# A Nanobody on the Sulfurtransferase GlpE, Mutation by Mutation

The target is GlpE, a bacterial thiosulfate sulfurtransferase, an enzyme that moves sulfur from thiosulfate to an acceptor such as cyanide. Every structure and every binding effect below is computed; none has been measured.

Target sequence: MNNFKRISTTDANELILRQTNLIDIRDQNSFNTRHIDNAINLNDENIESFIKEADKKIPTIVYCYHGHSSQNAAQYLSSMGFTEVYSVDGGFEDWKKSVI

The site combines helix residues (Ile47, His68, Gln71, Asn72, Ala73, Gln75, Tyr76, Ser79, Met80) with loop residues (Met1, Phe4, Ile25, Leu42, Asn43, Asp44). It offers greasy patches, polar side chains and one acidic residue, Asp44.

The binder is a nanobody, which reaches its target through three loops, CDR1 to CDR3. Residues are numbered sequentially along each chain.

Starting binder sequence: DVQLVESGGGLVQPGGSLRLSCAASGRTSRIGITGWFRQAPGKEREFVVAIGLGGSTYDAVSLEGRFTISRDNAKNTVYLQINSLRPEDTAVYYCASVRFRLTEIDFTPEEFDYWGQGTLVTVSS

Predicted starting complex, target first:
């Protein structure tokens, strides 16, 4: 039973108040321009190291531009042993409107 | 490595329906996208439909609603439901998959790592 869950940006804002893996899968330029505080920019070059080293027992929250590709990534991380994985509906484009 | 085996092809009448299966075996934990291509006689292999790990589907623009992809994770099997079959749907249908990666793909045959041997669908004229 390794399935991710979809959450709203409102729920994501509450969840990140806890200790979490916060994962931004957008391109590096977009990440460097602006991202959710404390996010890690995950790419094909560092994903293997992240999977080896991360705490898989804390919540993992994945976001992309609009909330679509993050669902594929969230499901992959769930299959790799992450126990509580979320994809943020609306992605960074919606989340940036409500950032604290 | 990953092996893909298609089944369910056959001879059908126009207007009929067919369900193709693609069973995956081997090192399947690394698979990202699985989809279907087809190759009609004398034509190049063309993209039909794909499904991502998160359940999003990707359709070829011209196939409006006649082709539906689904997945059964417990069986490591992807299905293609083909409805309202037409003679021009006659083709060898190939299952294909690509290893997971964060970089998007453009759904050309060159982007796919693993291929089945194909299953023939013939729609009588």
């Amino acid at each position: 039973m390794n399935n991710f869950k979809r959450i709203s940006t409102t729920d994501a804002n509450e969840l990140i108040l806890r200790q979490t893996n916060l994962i931004d899968i957008r391109d590096q330029n977009s990440f460097n321009t602006r991202h959710i505080d404390n996010a890690i920019n995950l790419n094909d070059e560092n994903i293997e190291s992240f999977i080896k080293e991360a705490d898989k027992k804390i919540p993992t929250i994945v976001y992309c531009y609009h909330g679509h590709s993050s669902q594929n990534a969230a499901q992959y991380l769930s299959s790799m042993g992450f126990t509580e994985v979320y994809s943020v509906d609306g992605g960074f484009e919606d989340w940036k409107k409500s950032v604290i | 490595d990953v092996q893909l085996v298609e089944s369910g092809g056959g001879l059908v009448q126009p207007g009929g329906s067919l369900r193709l299966s693609c069973a995956a075996s081997g090192r399947t934990s690394r698979i990202g996208i699985t989809g279907w291509f087809r190759q009609a006689p004398g034509k190049e292999r063309e993209f039909v439909v794909a499904i991502g790990l998160g359940g999003s589907t990707y359709d070829a623009v011209s196939l409006e609603g006649r082709f539906t992809i689904s997945r059964d994770n417990a069986k490591n099997t992807v299905y293609l439901q083909i409805n309202s079959l037409r003679p021009e749907d006659t083709a060898v249908y190939y299952c294909a998959s690509v290893r997971f990666r964060l970089t998007e793909i453009d759904f050309t045959p060159e982007e796919f790592d693993y291929w089945g041997q194909g299953t023939l669908v013939t729609v009588s004229s």

In the starting model, CDR2 gathers around target Asn72: binder Leu53 and Gly54 reach it with backbone hydrogen bonds, and Tyr58 adds another hydrogen bond. In CDR3, binder Phe100 lies against target Asn72, Ala73 and Tyr76, Leu102 fills a patch formed by Ile25, Leu42, Asn43 and Ile47, and Leu102 and Thr103 both hydrogen-bond to Asp44. Each round changes the best design so far, called the current lead.

## Round 1: L53P

L53P in the binder, when compared with the current lead, is predicted to produce tighter binding. It becomes the new lead. In CDR2, Leu53 has a backbone hydrogen bond to target Asn72 and rests on Gln75 and Tyr76. Pro53 gives up that bond and sits against Asn72 and Gln75. Elsewhere, binder Ser29 gains a backbone hydrogen bond to target Ser79, and binder Asn73 meets target Met1. These gains may outweigh the lost bond.

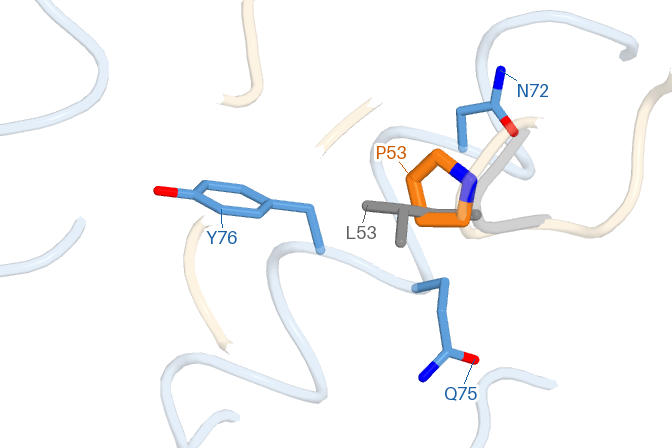
L53P in CDR2, with the old side chain gray, the new one orange, and target Asn72, Gln75 and Tyr76 blue. In every panel, a dashed line is a polar contact in that particular model; some don't hold up in repeat predictions, and the text doesn't count them.

## Round 2: S29H, G55P and T103V

Bearing the S29H, G55P and T103V substitutions, the binder is predicted to bind the target less strongly, so the lead stands. His29 in CDR1 loses the backbone bond to target Ser79. In CDR2, Pro55 gains contact with Phe4 and Gln71, where Gly55 only grazed Asn72. In CDR3, Val103 keeps the backbone bond to Asp44 but not the side-chain one, since valine's side chain cannot hydrogen-bond. The lost polar contacts probably matter, but the three mutations cannot be separated.

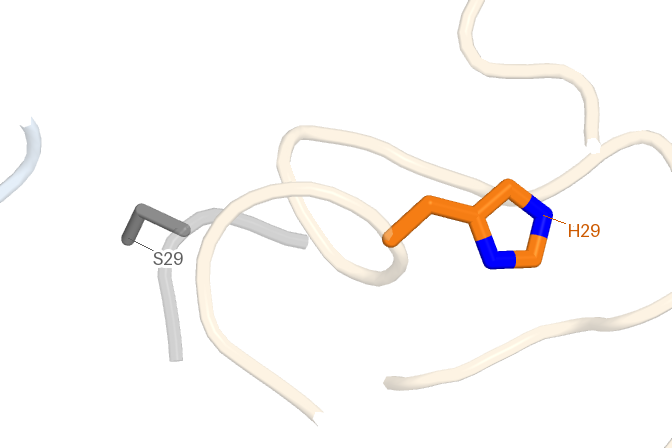
S29H in CDR1, with the old binder laid onto the new pose and no target residue close enough to be drawn.

## Round 3: T103R

If T103R is tested, it should come out about level with the current lead, according to the model. The lead is kept. Thr103 in CDR3 holds target Asp44 through both its backbone and its side chain; Arg103 retains only the backbone bond. Arginine's positive charge suits an acidic neighbor in general, which may offset the loss, although the model shows no salt bridge.

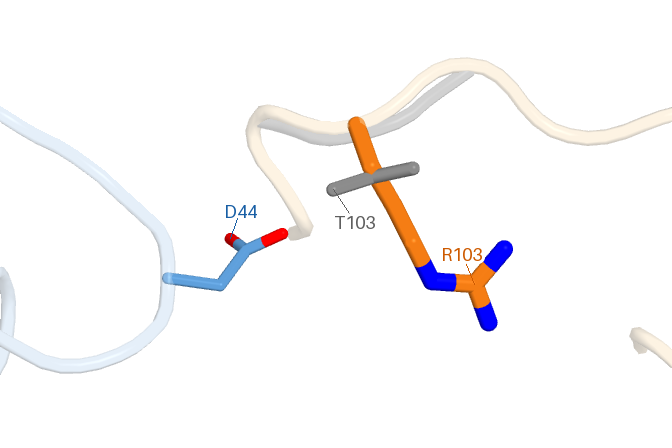
T103R in CDR3, beside target Asp44.

## Round 4: L102Y

The L102Y variant is built from the current lead. Toward the target, it is predicted to be the weaker binder, and it is set aside. Leu102 in CDR3 nestles among target Ile25, Leu42, Asn43 and Ile47, with a backbone hydrogen bond to Asp44. Tyr102 leaves Ile25, reaches Tyr76 and still hydrogen-bonds to Asp44, but the binder settles differently on the target. Tyrosine is probably too bulky for a patch that takes leucine well.

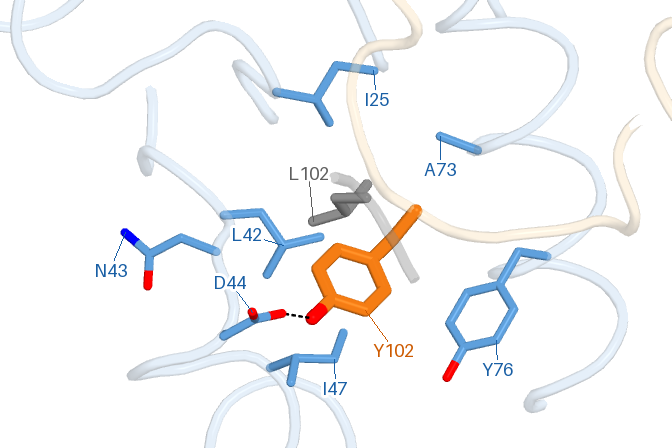
L102Y in CDR3, among target residues including Ile25, Leu42, Asp44, Ile47 and Tyr76.

## Round 5: P53K, G55D, Y58A and L102P

Introducing P53K, G55D, Y58A and L102P together is predicted to lower binding to the target by a large margin. The lead does not change. The mutations remove the contacts of Pro53 with target Asn72 and Gln75, the hydrogen bond from Tyr58 to Asn72, and Leu102 from its greasy patch. The model cannot place this variant reliably, so its new contacts are unknown and no single mutation can be blamed.

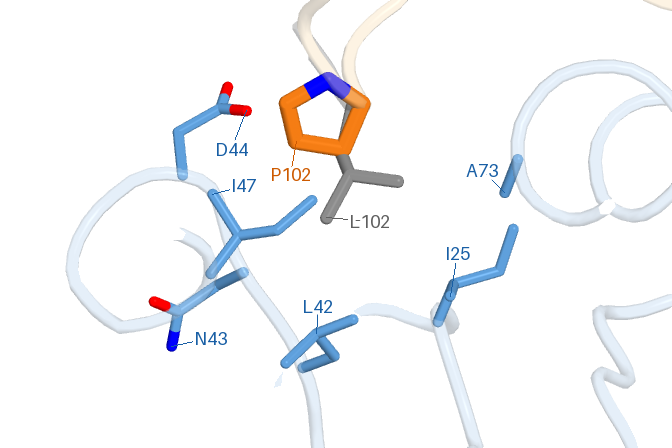
L102P in CDR3, with the variant laid onto the earlier design's pose near target residues including Ile25, Leu42, Asp44 and Ile47.

## Round 6: I31L, S56I and Y58P

I31L, S56I and Y58P in the binder, when compared with the current lead, are predicted to produce tighter binding. All three are carried forward. In CDR2, Ser56 makes only marginal contact, whereas Ile56 covers target His68 and Gln71 and adds a backbone hydrogen bond to Asn72. Pro58 loses Tyr58's hydrogen bond to Asn72, while neighboring Gly55 gains one through its backbone. Leu31 in CDR1 just grazes Tyr76. The larger, greasier side chain at 56 is a likely contributor, though the round does not isolate it.

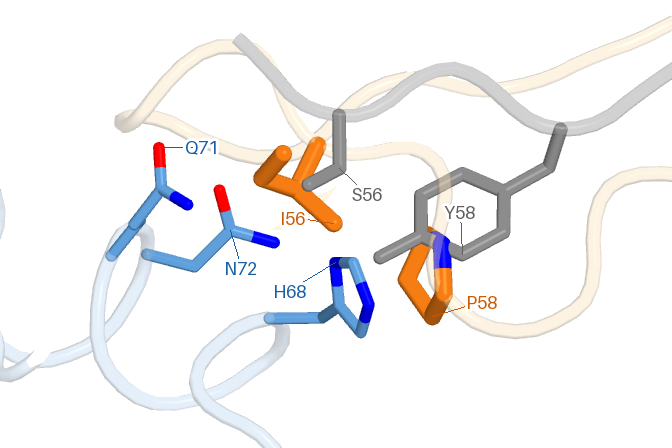
S56I and Y58P in CDR2, with target His68, Gln71 and Asn72.

## Round 7: G54L, I56L and F100H

Bearing the G54L, I56L and F100H substitutions, the binder is predicted to bind the target far less strongly, and the lead stays in place. At stake are Gly54's backbone bond to target Asn72, Ile56's cover over His68 and Gln71, and the contacts of Phe100 in CDR3 with Ile47, Asn72, Ala73 and Tyr76. Histidine is more polar than phenylalanine, which may suit this surface less. With no dependable placement for the variant, the cause stays open.

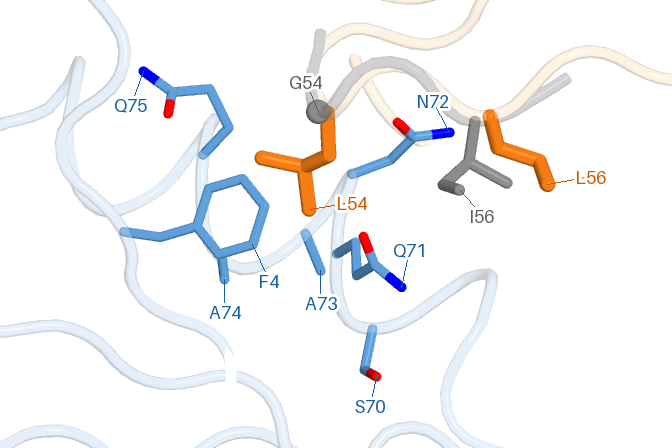
G54L and I56L in CDR2, with the variant laid onto the earlier design's pose near target residues including Phe4, Gln71, Asn72 and Gln75.

## Round 8: R101K

If R101K is tested, it should come out far behind the current lead, the model predicts. The mutation is dropped. Arg101 in CDR3 only brushes target Asp44, and Lys101 contacts it more fully. The positive charge is kept, so charge alone does not explain the result. The losses lie elsewhere: the backbone bonds from Ser29 to Ser79 and from Gly55 to Asn72 disappear, and Pro53 trades Asn72 for Tyr76.

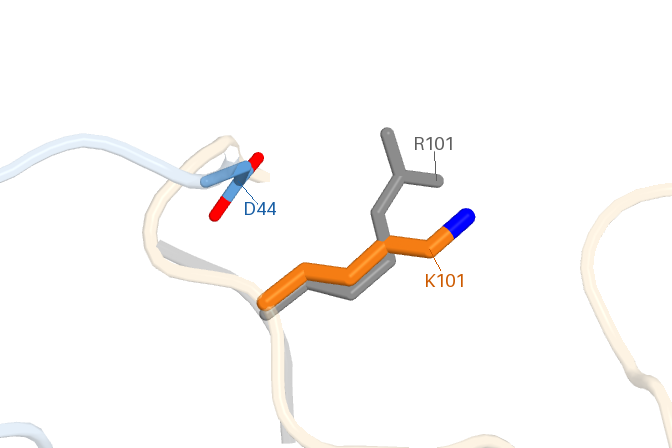
R101K in CDR3, beside target Asp44.

## Round 9: R30I, R101K and T103H

The R30I, R101K and T103H variant is built from the current lead. Toward the target, it is predicted to be much the weaker binder, and it goes no further. In the lead, Arg30 of CDR1 lies along target Met80, Arg101 lightly touches Asp44, and Thr103 hydrogen-bonds to Asp44 twice. R101K already does badly alone in this background, which may account for part of the drop. The variant's own contacts cannot be read with any confidence.

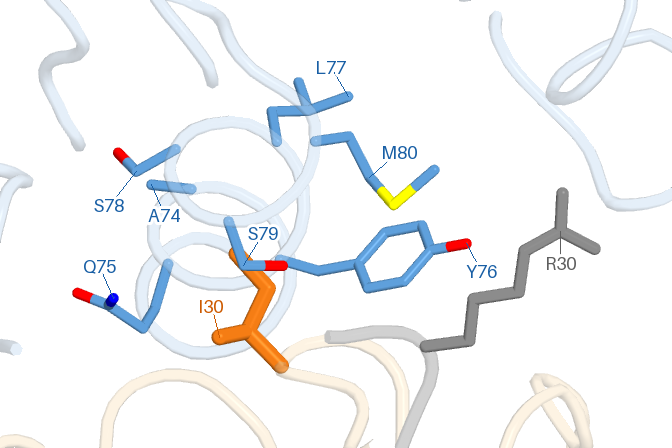
R30I in CDR1, with the variant laid onto the earlier design's pose near target residues including Tyr76, Ser79 and Met80.

## Round 10: T103R

Introducing T103R is predicted to lower binding to the target sharply, so the lead remains. This is the same mutation as in round 3, now tested beside Leu31, Ile56 and Pro58. Again Arg103 keeps the backbone bond to target Asp44 and loses the side-chain one. This time Ile56 also lets go of His68. The effect of arginine here evidently depends on the rest of the binder, and the contacts only partly show why.

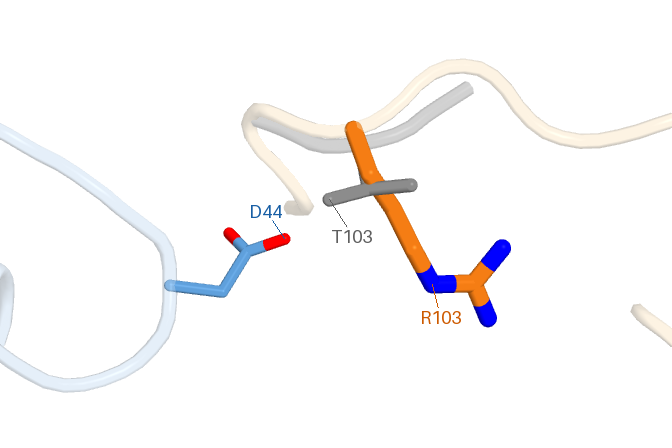
T103R in CDR3 of the newer lead, beside target Asp44.

## Round 11: E104M

E104M in the binder, when compared with the current lead, is predicted to produce far looser binding. The lead is retained. Neither Glu104 nor Met104, in CDR3, has a lasting contact with the target. The one recorded loss is distant: the backbone bond from Ser29 to target Ser79. That hardly explains so large a drop.

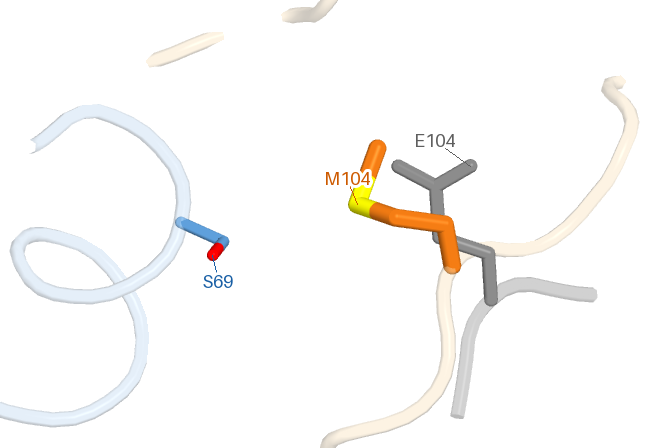
E104M in CDR3, with target Ser69.

## Round 12: G52T, P53Q, G55Y and I56Y

Bearing the G52T, P53Q, G55Y and I56Y substitutions, the binder is predicted to bind the target far less strongly, and none of them is kept. All four fall in CDR2, where Pro53, Gly55 and Ile56 contact target Asn72 and its neighbors. Two glycines and a proline give way to larger or more flexible residues, so crowding is a reasonable suspicion. The predicted placement is too uncertain to test it.

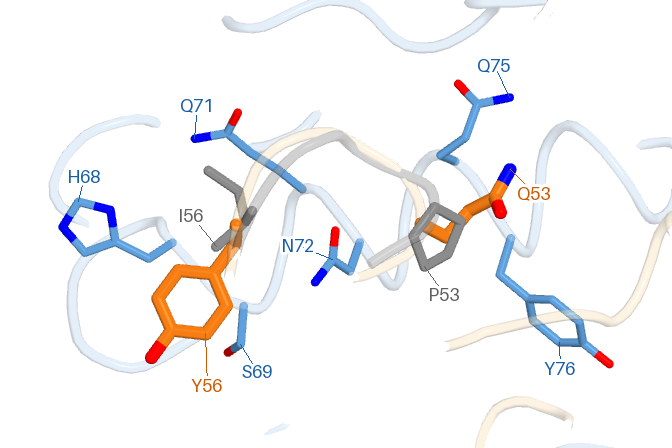
P53Q and I56Y in CDR2, with the variant laid onto the earlier design's pose near target residues including His68, Gln71, Asn72 and Gln75.

## Round 13: G54V

If G54V is tested, it should come out far behind the current lead, by prediction. The lead holds. Gly54 in CDR2 offers target Asn72 a backbone hydrogen bond. Val54 swaps it for side-chain contact with Asn72 and Gln75, while Pro53 and Gly55 lose their hold on Asn72 and Ile56 loses His68. A side chain here probably takes up room the loop needs.

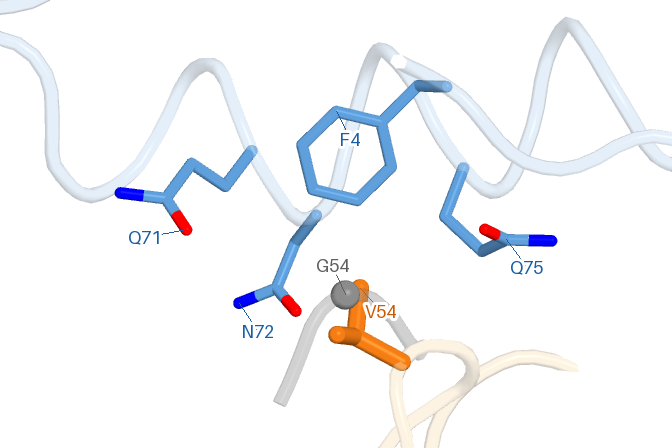
G54V in CDR2, with target Phe4, Gln71, Asn72 and Gln75.

## Round 14: S29E, R30I, R101K and T103R

The S29E, R30I, R101K and T103R variant is built from the current lead. Toward the target, it is predicted to be the stronger binder, and it becomes the new lead. Glu29 in CDR1 keeps the backbone bond to target Ser79 and adds contact with Ser79 and Met80. Ile30 leaves Met80 and lightly meets Tyr76. In CDR3, Lys101 still only brushes Asp44, and Arg103 keeps its backbone bond there. Since R101K and T103R each fail alone in the previous lead, the benefit appears to depend on the combination.

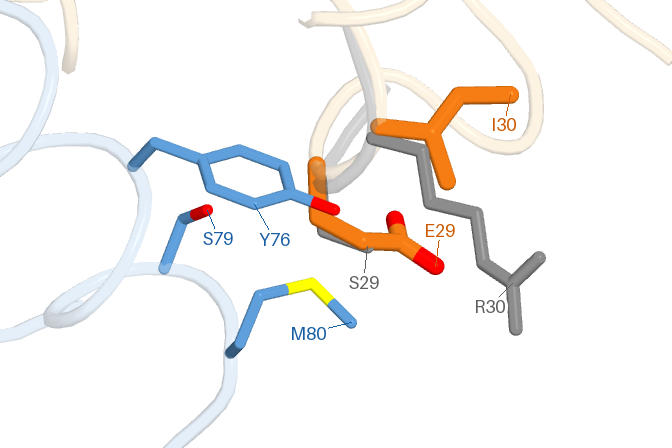
S29E and R30I in CDR1, with target Tyr76, Ser79 and Met80.

## Round 15: F100D, L102I and R103H

Introducing F100D, L102I and R103H is predicted to lower binding to the target greatly, leaving the lead untouched. All three lie in CDR3. Asp100 keeps only Tyr76 of Phe100's four target contacts. Ile102 loses the backbone bond to Asp44, as does His103. The binder shifts, and Leu31 and Ile33 gain backbone bonds to Gln75 and Asn72, apparently without making up the difference. A charged aspartate is probably a poor substitute for a greasy ring.

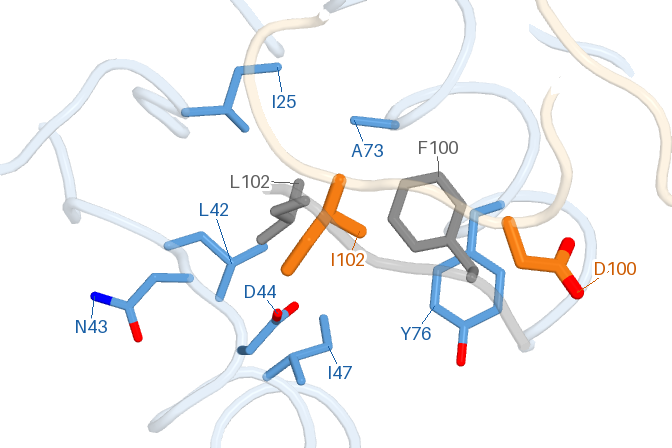
F100D and L102I in CDR3, among target residues including Ile25, Leu42, Asp44, Ile47 and Tyr76.

## Round 16: G55R, I56V and F100H

G55R, I56V and F100H in the binder, when compared with the current lead, are predicted to produce far looser binding. The lead carries on. The exchange puts a long, charged side chain at 55, trims Ile56 where it covers target His68, Gln71 and Asn72, and replaces Phe100's ring with a more polar one. Any of these could hurt, and the uncertain model does not say which.

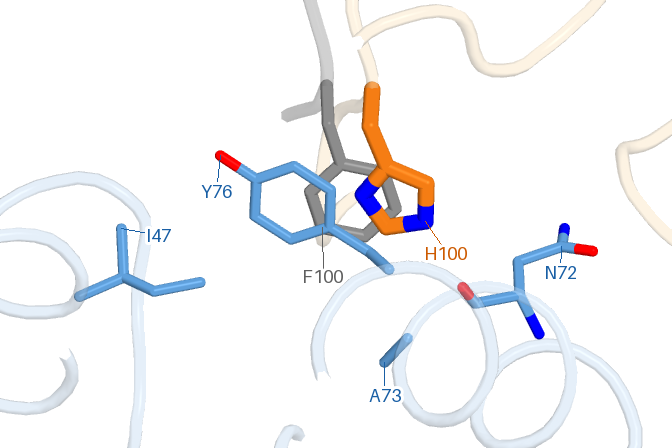
F100H in CDR3, with target Ile47, Asn72, Ala73 and Tyr76.

## Round 17: G52Y, F100I and R103H

Bearing the G52Y, F100I and R103H substitutions, the binder is predicted to bind the target far less strongly, so the lead is unchanged. Ile100 is greasy but lacks the aromatic ring that Phe100 sets against target Ile47, Asn72, Ala73 and Tyr76. Losing that ring may matter, but Tyr52 and His103 change too, and the variant has no trustworthy placement.

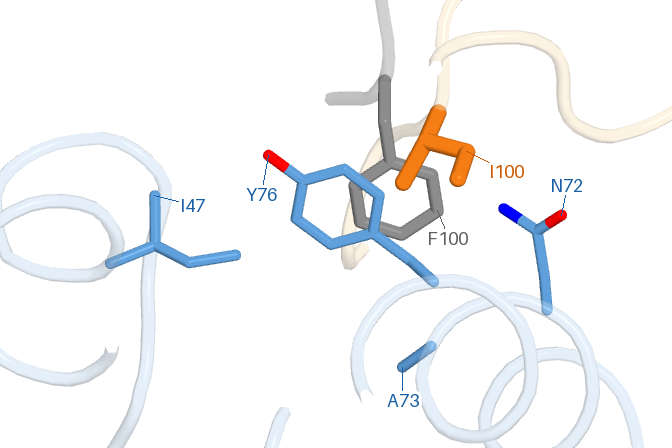
F100I in CDR3, with target Ile47, Asn72, Ala73 and Tyr76.

## Round 18: I30F, G54M and R103D

If I30F, G54M and R103D are tested together, they should come out far behind the current lead, the model predicts. They are discarded. Phe30 finds target Glu48, Ile51, Lys52 and Met80, and binder Arg99 gains a salt bridge to Glu48. Yet Met54 loses the backbone bond to Asn72, Glu29 loses Ser79, and Asp103 sits near Asp44, where two negative charges should repel. The binder also shifts, so the causes remain tangled.

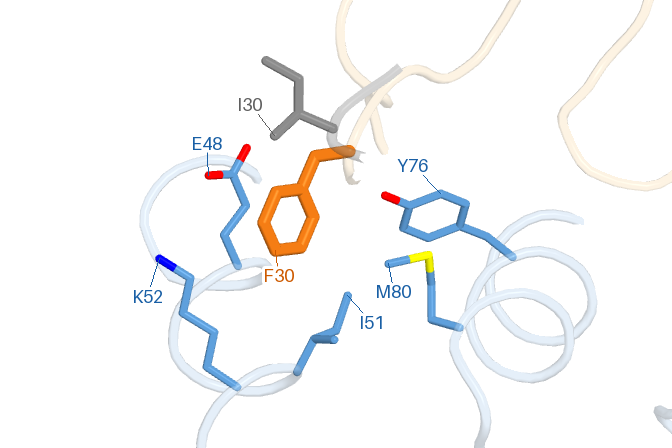
I30F in CDR1, with the old binder laid onto the new pose near target residues including Glu48, Ile51, Lys52 and Met80.

## Round 19: G54T

The G54T variant is built from the current lead. Toward the target, it is predicted to be much the weaker binder, and the lead survives. Thr54 actually gains contacts, touching Phe4, Asn72 and Gln75 and hydrogen-bonding to Asn72. Around it, Glu29 loses its contact with Ser79, Pro53 loses Gln75, and Ile56 loses its backbone bond to Asn72. As with valine, the added side chain probably disturbs its neighbors.

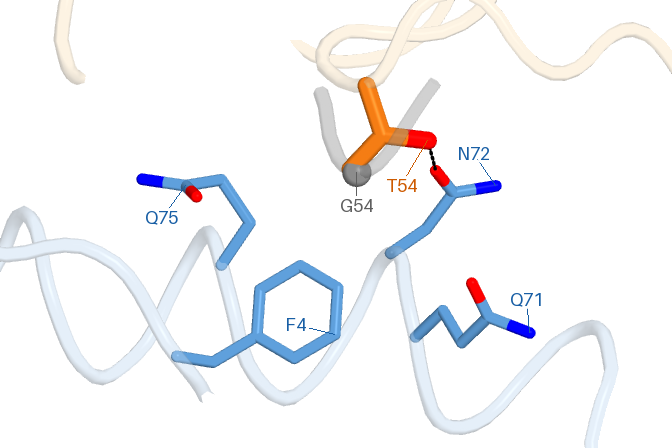
G54T in CDR2, with target Phe4, Gln71, Asn72 and Gln75.

## The final design

The best design overall is the one from round 14. It carries eight mutations relative to the start (S29E, R30I, I31L, L53P, S56I, Y58P, R101K and T103R) and is predicted to bind far more strongly than the starting binder.

Final binder sequence: DVQLVESGGGLVQPGGSLRLSCAASGRTEILGITGWFRQAPGKEREFVVAIGPGGITPDAVSLEGRFTISRDNAKNTVYLQINSLRPEDTAVYYCASVRFKLREIDFTPEEFDYWGQGTLVTVSS

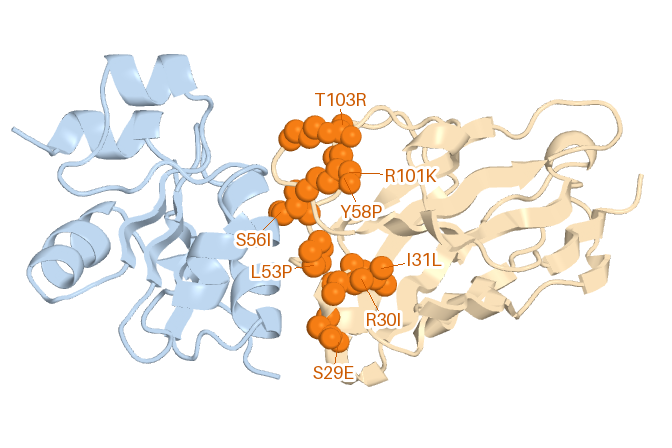
The whole final complex, with the target pale blue, the binder pale orange, and the side chains that differ from the start shown as orange spheres.

## What this target wants from a binder

The predictions favor a compact CDR2 around target Asn72. Position 54 is the clearest case: glycine is preferred, since valine and threonine each fail alone even while gaining contacts. Proline at 53 is favored on its own evidence. Isoleucine at 56 suits the surface of His68, Gln71 and Asn72, though it arrived with other mutations, and its replacements were also tested only in groups.

In CDR3, the predictions favor a greasy aromatic residue at 100, against Ile47, Ala73 and Tyr76. Aspartate, histidine and isoleucine all accompany large losses there, but never alone. Leucine at 102 fits the patch around Ile25, Leu42 and Ile47, and tyrosine in its place is predicted to be weaker by itself. Glu104 is best left alone, for reasons the contacts do not reveal.

Near Asp44, a backbone hydrogen bond from position 103 is worth keeping, and a negative charge there is best avoided. Lysine at 101 and arginine at 103 are favored only in the company of Glu29 and Ile30; how much each of the four contributes is unresolved. The broader lesson is that a new contact is not automatically a gain: it has to leave the neighboring contacts in place.